A tryptophan on a β-strand, with an arginine and a patch of methionines and tyrosines nearby, marks the site that a nanobody is modelled to occupy on small ribosomal subunit protein bS6 from an Anaerolineae bacterium. Every structure and binding effect described here is a computational prediction, not a measurement.

Target sequence: MNEYELMYIVHPEADKDGVTVVSEQLASWISEQGGEISKTNVWGRRKLAYAIKKQTEGTYVVVDLKLDGEALSEVERNVKLHEQVLRYMFIRKDN

Starting nanobody: QVQLVESGGGLAKPGGSLRLSCVATGTIYYILVMGWYRQAPGKDRELVAEITIFGDTNYADSVKGRFTISRDDAKNAVYLQMSDLKSEDTAVYYCNIEAILSPSNPSRSYDYWGQGTRVTVSS

The predicted pose of the binder on its target:
Amino acid sequence: MNEYELMYIVHPEADKDGVTVVSEQLASWISEQGGEISKTNVWGRRKLAYAIKKQTEGTYVVVDLKLDGEALSEVERNVKLHEQVLRYMFIRKDN
Amino acid sequence: QVQLVESGGGLAKPGGSLRLSCVATGTIYYILVMGWYRQAPGKDRELVAEITIFGDTNYADSVKGRFTISRDDAKNAVYLQMSDLKSEDTAVYYCNIEAILSPSNPSRSYDYWGQGTRVTVSS
């Protein structure tokens, strides 16, 4: 299992409950692939450097997780297709 | 205390190249945006280039195709490769970052600026 950090931005129309729903969906996708979340940090609404899907701000969420490298593509596919997720990136943390 | 140290400025001829570097030191949790601004004498400071933590870039129209910004998050560094330099590129170039300093307060970010590095393009 590899350690990753996932940073993603939630659409600004999502309130606190909406962000929680996205976070729970993400947790489900990770768990379905045999992964684990160790920490979820909601950083809050922030201005974006440029517009993404016509939005100039969004809610940043950072997740620390463990996942097999081969399972990453399936989690990424689900995150990419989520309409409330404006942007995301995975950073491998373990060396 | 966060500090930004720019280097790589100097004198260039038209058509020449320079590479600016900026390294952020101190306790930093994340750097959300890194960028370069410039200010010529008697003019307002303007954005030259910026790059987000996601790797997305934004360039001033006047430098597109000539300048390239990049970042190295392992070193907390940002670079500006300047090619095909013109006299209108003469300015003091400032490094800028937007950073989060602590995981305990991740909703708060801060802007930091370097002291500037002078670029002079003259024949």

Residues are numbered sequentially along each chain, not by an antibody scheme. In the starting design, which is the first lead, CDR1 reaches target Glu5, Met7, Trp43, Arg46 and Ala49. CDR2 covers the patch around target Met7 and Met89, extending to Tyr50 and Arg87, while CDR3 lies along target Trp43 and Arg46.

Trial 1 makes the CDR1 change L32S, and the design is predicted to bind far worse. Binder Leu32 rests against target Arg46, whereas with serine the nanobody cannot be placed reliably on the target. A small polar side chain probably lacks the nonpolar surface that leucine supplies here.

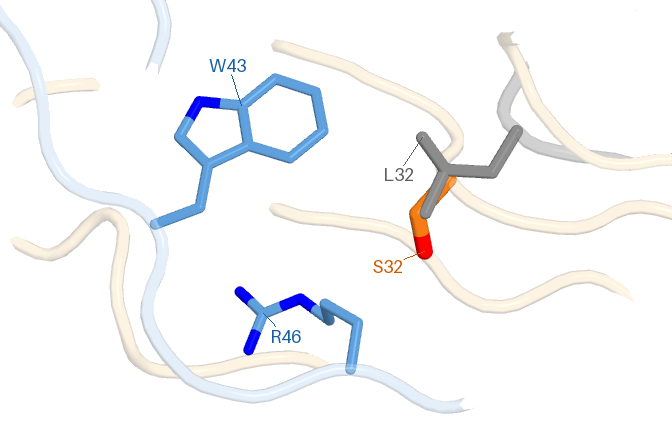
L32S beside target Trp43 and Arg46, with the old side chain in gray, the new one in orange and target residues in blue. In every panel, a dashed line is a polar contact in that particular model; the text counts only contacts that most of the models share.

In trial 2, D111Y in CDR3 outperforms the starting design in silico and becomes the current lead. Neither aspartate nor tyrosine holds a steady contact with the target, although binder Leu32 now meets target Trp43. The benefit appears to be indirect.

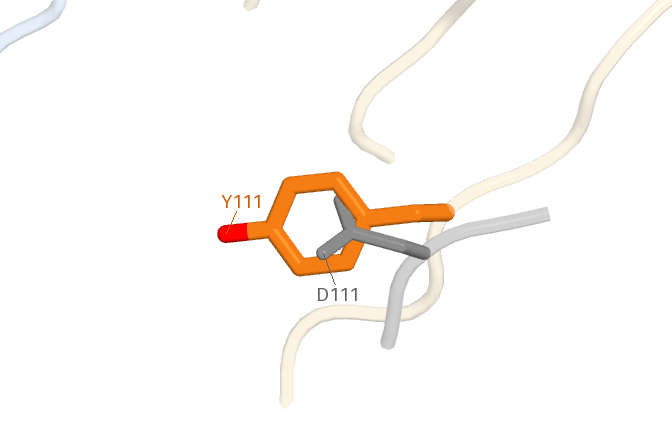
D111Y, with no target residue close enough to be drawn.

Trial 3 tests Y30I+T52S, and the predicted effect is negative. Binder Tyr30 hydrogen-bonds to target Glu5 and lies against Met7 and Trp43; isoleucine, with no hydroxyl, keeps only the Trp43 contact. Binder Ser52, a methyl group short of threonine, no longer touches target Tyr50. Elsewhere, binder Tyr29 engages target Glu5 and Trp43, but binder Leu32 leaves Trp43 and binder Phe54 loses a backbone hydrogen bond to target Arg87. Either change could be responsible, and neither is kept.

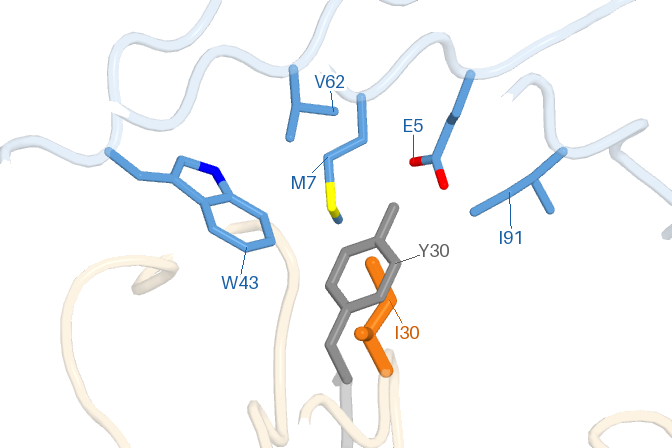
Y30I with target Glu5, Met7, Trp43, Val62 and Ile91.

With F54Y in trial 4, the design underperforms the current lead by a wide margin in silico. Binder Phe54, in CDR2, sits among target Met7, Ile9, Tyr60, Arg87, Tyr88 and Met89, and the tyrosine variant yields no dependable model of the complex. This largely nonpolar pocket may offer a hydroxyl little compensation for leaving water.

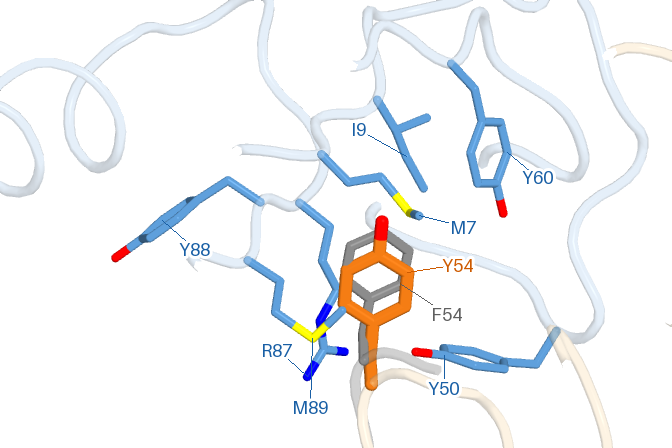
F54Y among target Met7, Ile9, Tyr50, Tyr60, Arg87, Tyr88 and Met89.

Trial 5, I53Y+D56Y in CDR2, is predicted to bind worse. Binder Ile53 touches target Met7 and Met89, while binder Asp56 forms a salt bridge with target Arg87 and both leans on and hydrogen-bonds to target Tyr50. With the two tyrosines, the position of the nanobody becomes uncertain. Loss of the charge pair is a plausible cause, but the trial does not separate the changes.

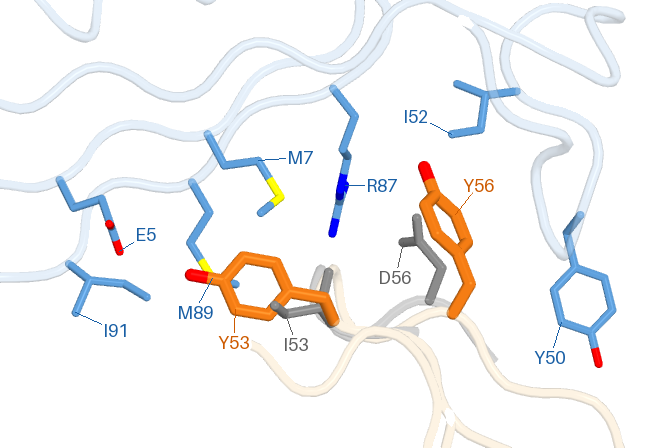
I53Y+D56Y near target Met7, Tyr50, Arg87 and Met89.

Trial 6 introduces I100V in CDR3, with an essentially neutral predicted effect. Valine touches target Trp43 as isoleucine does, so the extra carbon seems to add little. The current lead keeps Ile100.

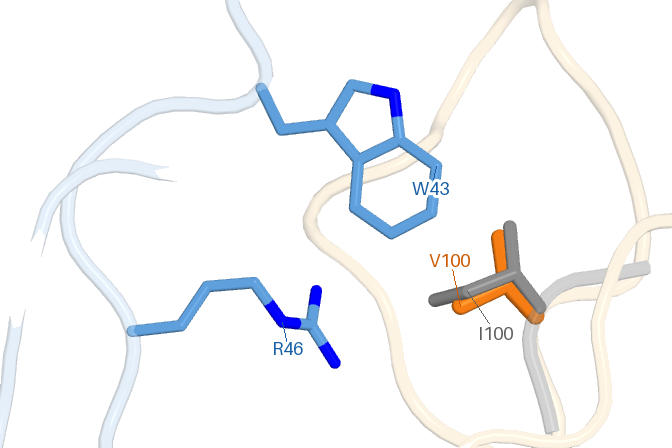
I100V next to target Trp43 and Arg46.

In trial 7, Y29W in CDR1 leaves predicted binding about the same. Binder Tyr29 only grazes target Glu5 and Trp43, and the larger indole settles against Trp43. The closer aromatic contact brings no evident gain, and the change is not adopted.

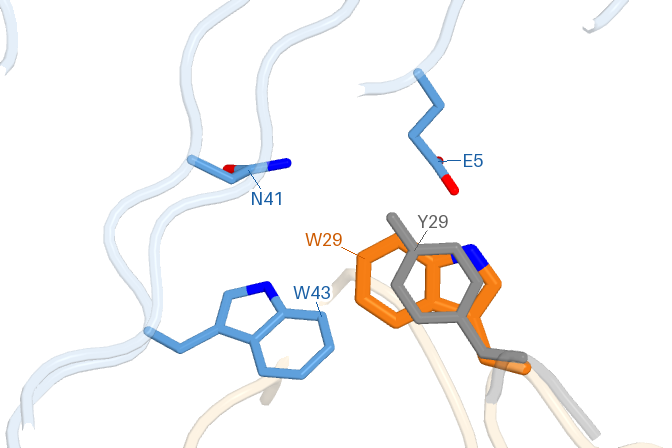
Y29W with target Glu5, Asn41 and Trp43.

Trial 8 makes E50M in CDR2 and is predicted to bind better. Binder Glu50 scarcely reaches Ala49, in a target loop, whereas methionine rests against it. A flexible nonpolar side chain probably suits the alanine methyl group better than a carboxylate does. E50M joins D111Y in the current lead.

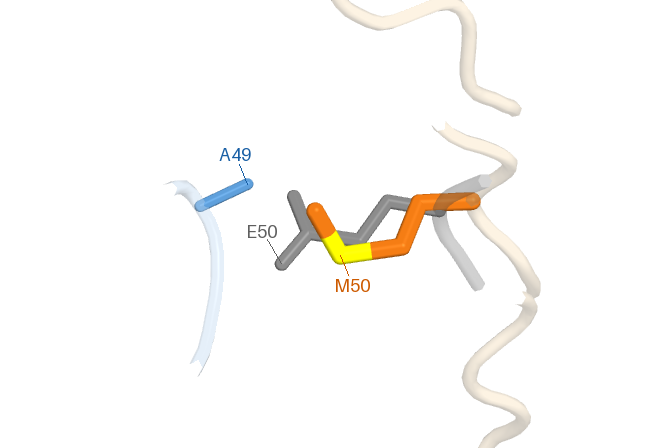
E50M beside target Ala49.

For L32F+S107D in trial 9, the predicted effect is strongly negative. Binder Leu32 touches only target Trp43 in the current lead, while phenylalanine also reaches Met7, Arg46 and Tyr60. Binder Ile100 loses its contact with Trp43, and binder Tyr29 gains one. In CDR3, Asp107 retains the backbone hydrogen bond that serine makes to target Arg46. The ring may crowd its neighbours, or the new charge may be poorly accommodated; in either case, broader contact does not ensure a better prediction.

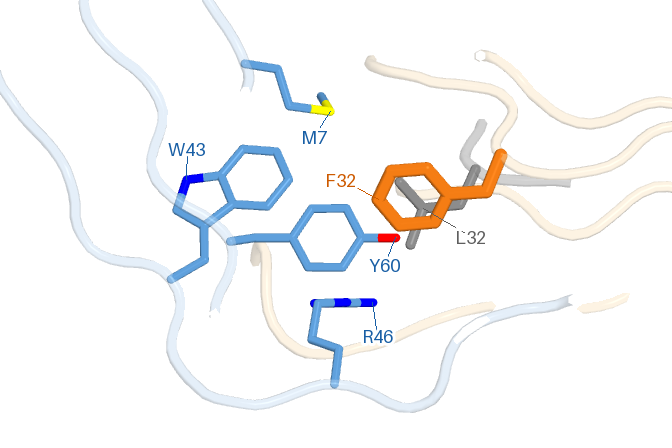
L32F among target Met7, Trp43, Arg46 and Tyr60.

Trial 10 applies F54Y to the lead that now carries E50M, and it underperforms in silico. This time the tyrosine is modelled in the pocket, with the same neighbours as phenylalanine and the same backbone hydrogen bond to target Arg87. Binder Tyr29 also gains a hydrogen bond to target Glu5, and binder Tyr30 reaches target Ile91. These contacts do not explain the decline, though a cost of burying the hydroxyl would fit both tests of this change.

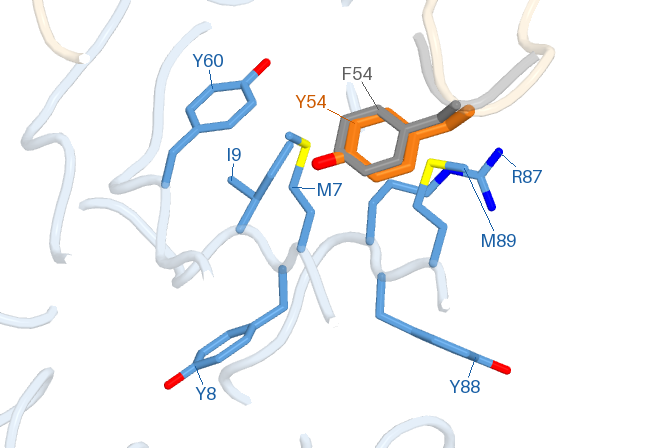
F54Y with target Met7, Tyr8, Ile9, Tyr60, Arg87, Tyr88 and Met89.

D56G, in trial 11, is predicted to bind far worse. Glycine gives up the salt bridge to target Arg87 and the hydrogen bond to target Tyr50, which it now only brushes. Because the change is made alone, it suggests that the carboxylate is an important anchor, although glycine may also loosen CDR2.

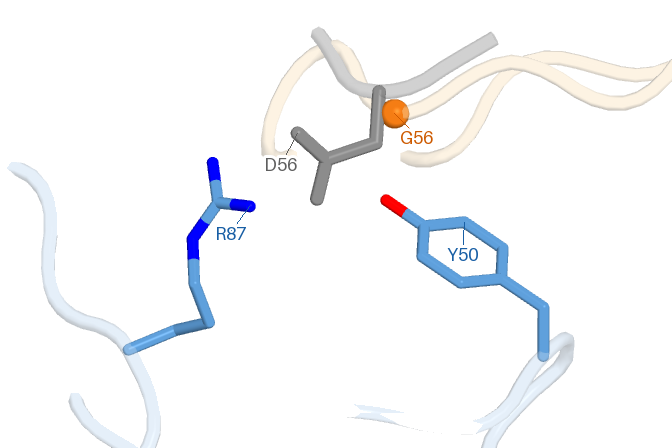
D56G beside target Tyr50 and Arg87.

Trial 12 places S109V in CDR3, with a negative predicted effect. Binder Ser109 hydrogen-bonds to target Arg46, while valine has no hydroxyl and makes only marginal contact. Arg46 also loses its salt bridge with binder Glu98 and its backbone hydrogen bond with binder Ser107, so the serine appears to support a wider polar network. New contacts from binder Tyr29 to target Glu5 and from binder Tyr30 to target Ile91 do not make up the difference.

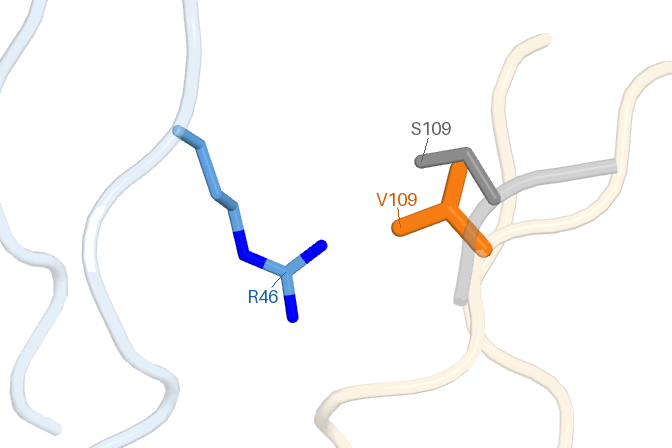
S109V next to target Arg46.

In trial 13, Y29W+N58R outperforms the current lead in silico, and both changes are carried forward. Binder Trp29 turns a glancing contact with target Trp43 into a firmer one, while position 58 in CDR2 has no steady target contact as either asparagine or arginine. The neutral result for Y29W on an earlier lead points toward Arg58 or the combination, but the contacts reveal no mechanism.

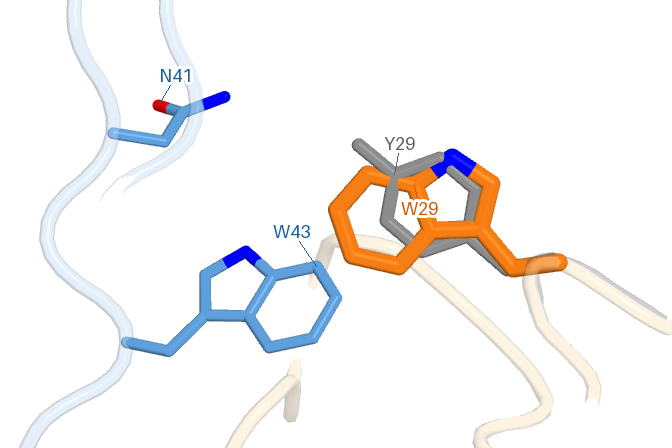
Y29W with target Asn41 and Trp43.

Trial 14 tests I53W+G55R in CDR2, and the predicted effect is positive. Binder Trp53 keeps the contacts that isoleucine makes with target Met7 and Met89 and extends to Ile91. Binder Arg55 lies against target Met89, where glycine has no steady partner. In addition, binder Leu32 meets target Met7 and binder Arg58 meets target Tyr50. Fuller coverage of the nonpolar sheet is a likely explanation, although neither change can be credited alone. Both enter the current lead.

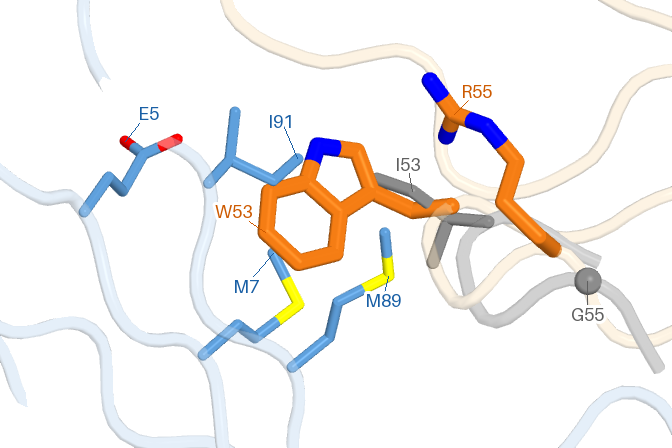
I53W+G55R near target Glu5, Met7, Met89 and Ile91.

With I100W in trial 15, the design is predicted to bind far worse. Binder Ile100 contacts target Trp43 and Arg46, and tryptophan adds Tyr60. However, binder Tyr30 and Leu32 both lose target Trp43, as binder Trp29 picks up target Asn41 and Val62 and binder Tyr30 also reaches Val62. Since valine is tolerated here, the bulky indole probably disturbs the fit of CDR1 around the target tryptophan.

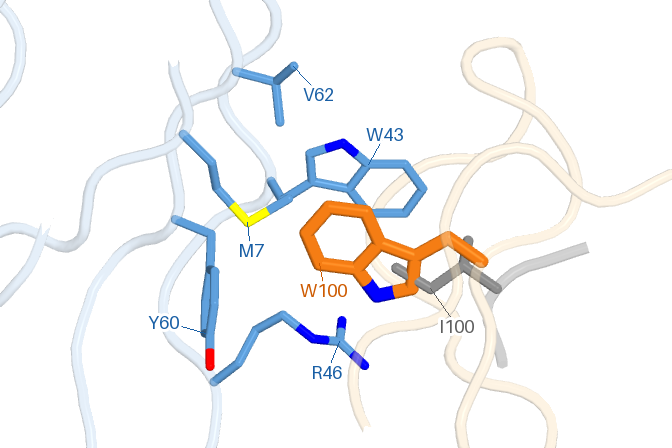
I100W among target Met7, Trp43, Arg46, Tyr60 and Val62.

Trial 16, W29S, performs about level with the current lead in silico and is not retained. Serine loses the contact that binder Trp29 makes with target Trp43, at no apparent cost. Together with trial 7, this suggests that position 29 contributes little, and it strengthens the case for Arg58 in trial 13.

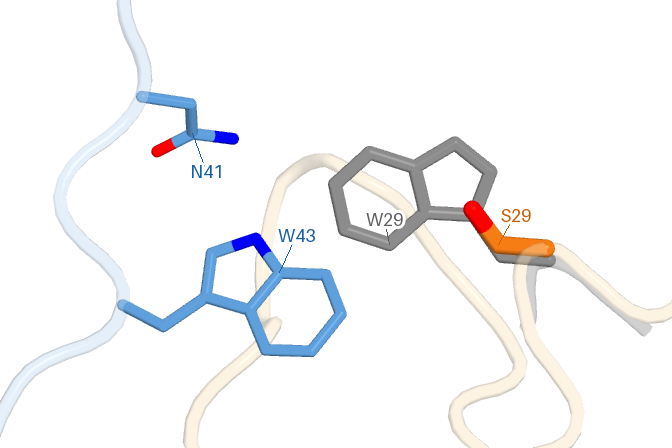
W29S beside target Asn41 and Trp43.

Trial 17 makes Y30R+R58N, and the predicted effect is large and negative. Binder Arg30 replaces the tyrosine's hydrogen bond to target Glu5 with a salt bridge and still touches Trp43, but lacks the ring's close fit against target Glu5 and Met7. Restoring binder Asn58 removes a contact with target Tyr50, and binder Ile100 parts from target Arg46. The new charge pair apparently cannot offset these losses, whose separate costs are unresolved.

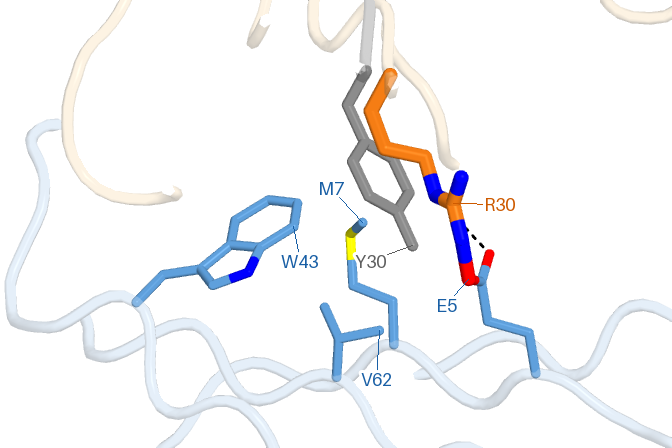
Y30R with target Glu5, Met7, Trp43 and Val62.

In trial 18, M50L+P106Y underperforms the current lead in silico. Binder Met50 only skims target Ala49 in this lead, and leucine contacts target Tyr50 instead. In CDR3, Tyr106 preserves the proline's contact with target Trp43 and its backbone hydrogen bond to Arg46. The contacts leave the result unexplained; loss of proline's rigidity and a poorer fit of branched leucine are both possible.

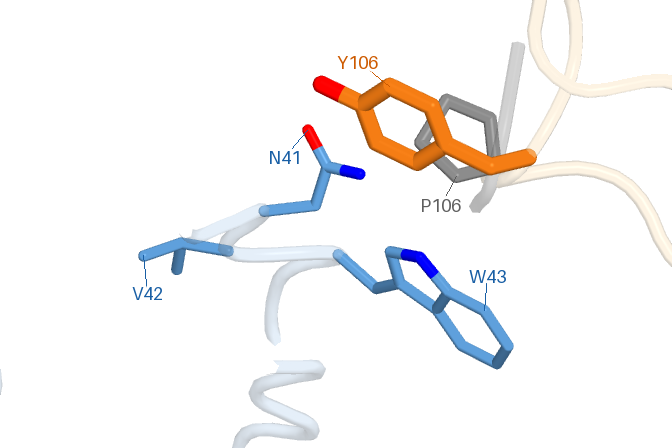
P106Y near target Asn41, Val42 and Trp43.

The best design overall is the one from trial 14, which carries Y29W+E50M+I53W+G55R+N58R+D111Y. It is predicted to bind far better than the starting nanobody, and its interface is modelled with confidence.

Final nanobody: QVQLVESGGGLAKPGGSLRLSCVATGTIWYILVMGWYRQAPGKDRELVAMITWFRDTRYADSVKGRFTISRDDAKNAVYLQMSDLKSEDTAVYYCNIEAILSPSNPSRSYYYWGQGTRVTVSS

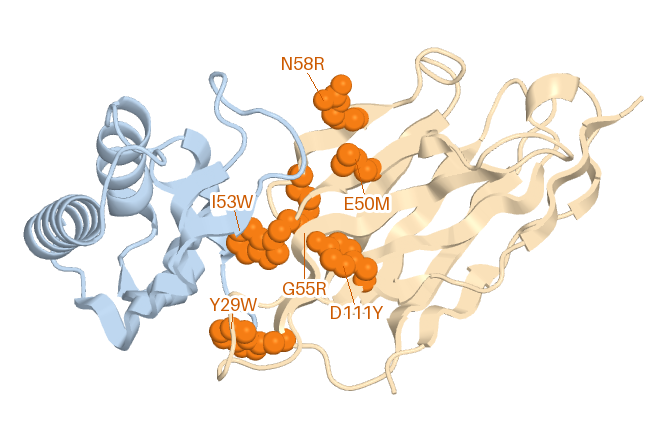
The whole final complex, with the target in pale blue, the binder in pale orange and side chains that differ from the start as orange spheres.

Against this target, the predictions favor close nonpolar coverage of the sheet, flanked by specific polar partners. In CDR2, that means phenylalanine at 54 in the pocket around target Ile9, Tyr60 and Met89, and aspartate at 56 for target Arg87 and Tyr50. Binder Trp53 and Arg55 are favored as a pair over the methionine patch, as are methionine rather than glutamate at 50 and, less certainly, arginine at 58. Target Trp43 is best surrounded by binder Tyr30, which also hydrogen-bonds to target Glu5, together with Leu32, Pro106 and a modest aliphatic side chain at 100, though positions 30 and 106 are tested only in paired changes. Target Arg46 calls for the polar network of binder Glu98, Ser109 and the backbone at 106 and 107. Binder Tyr111 seems to help indirectly, and position 29 is permissive.

The predictions disfavor adding a hydroxyl at binder position 54, removing the carboxylate at 56 or the hydroxyl at 109, and shrinking Leu32 to serine. They also disfavor a bulky aromatic ring at 100, and possibly at 32, even when it touches more of the target.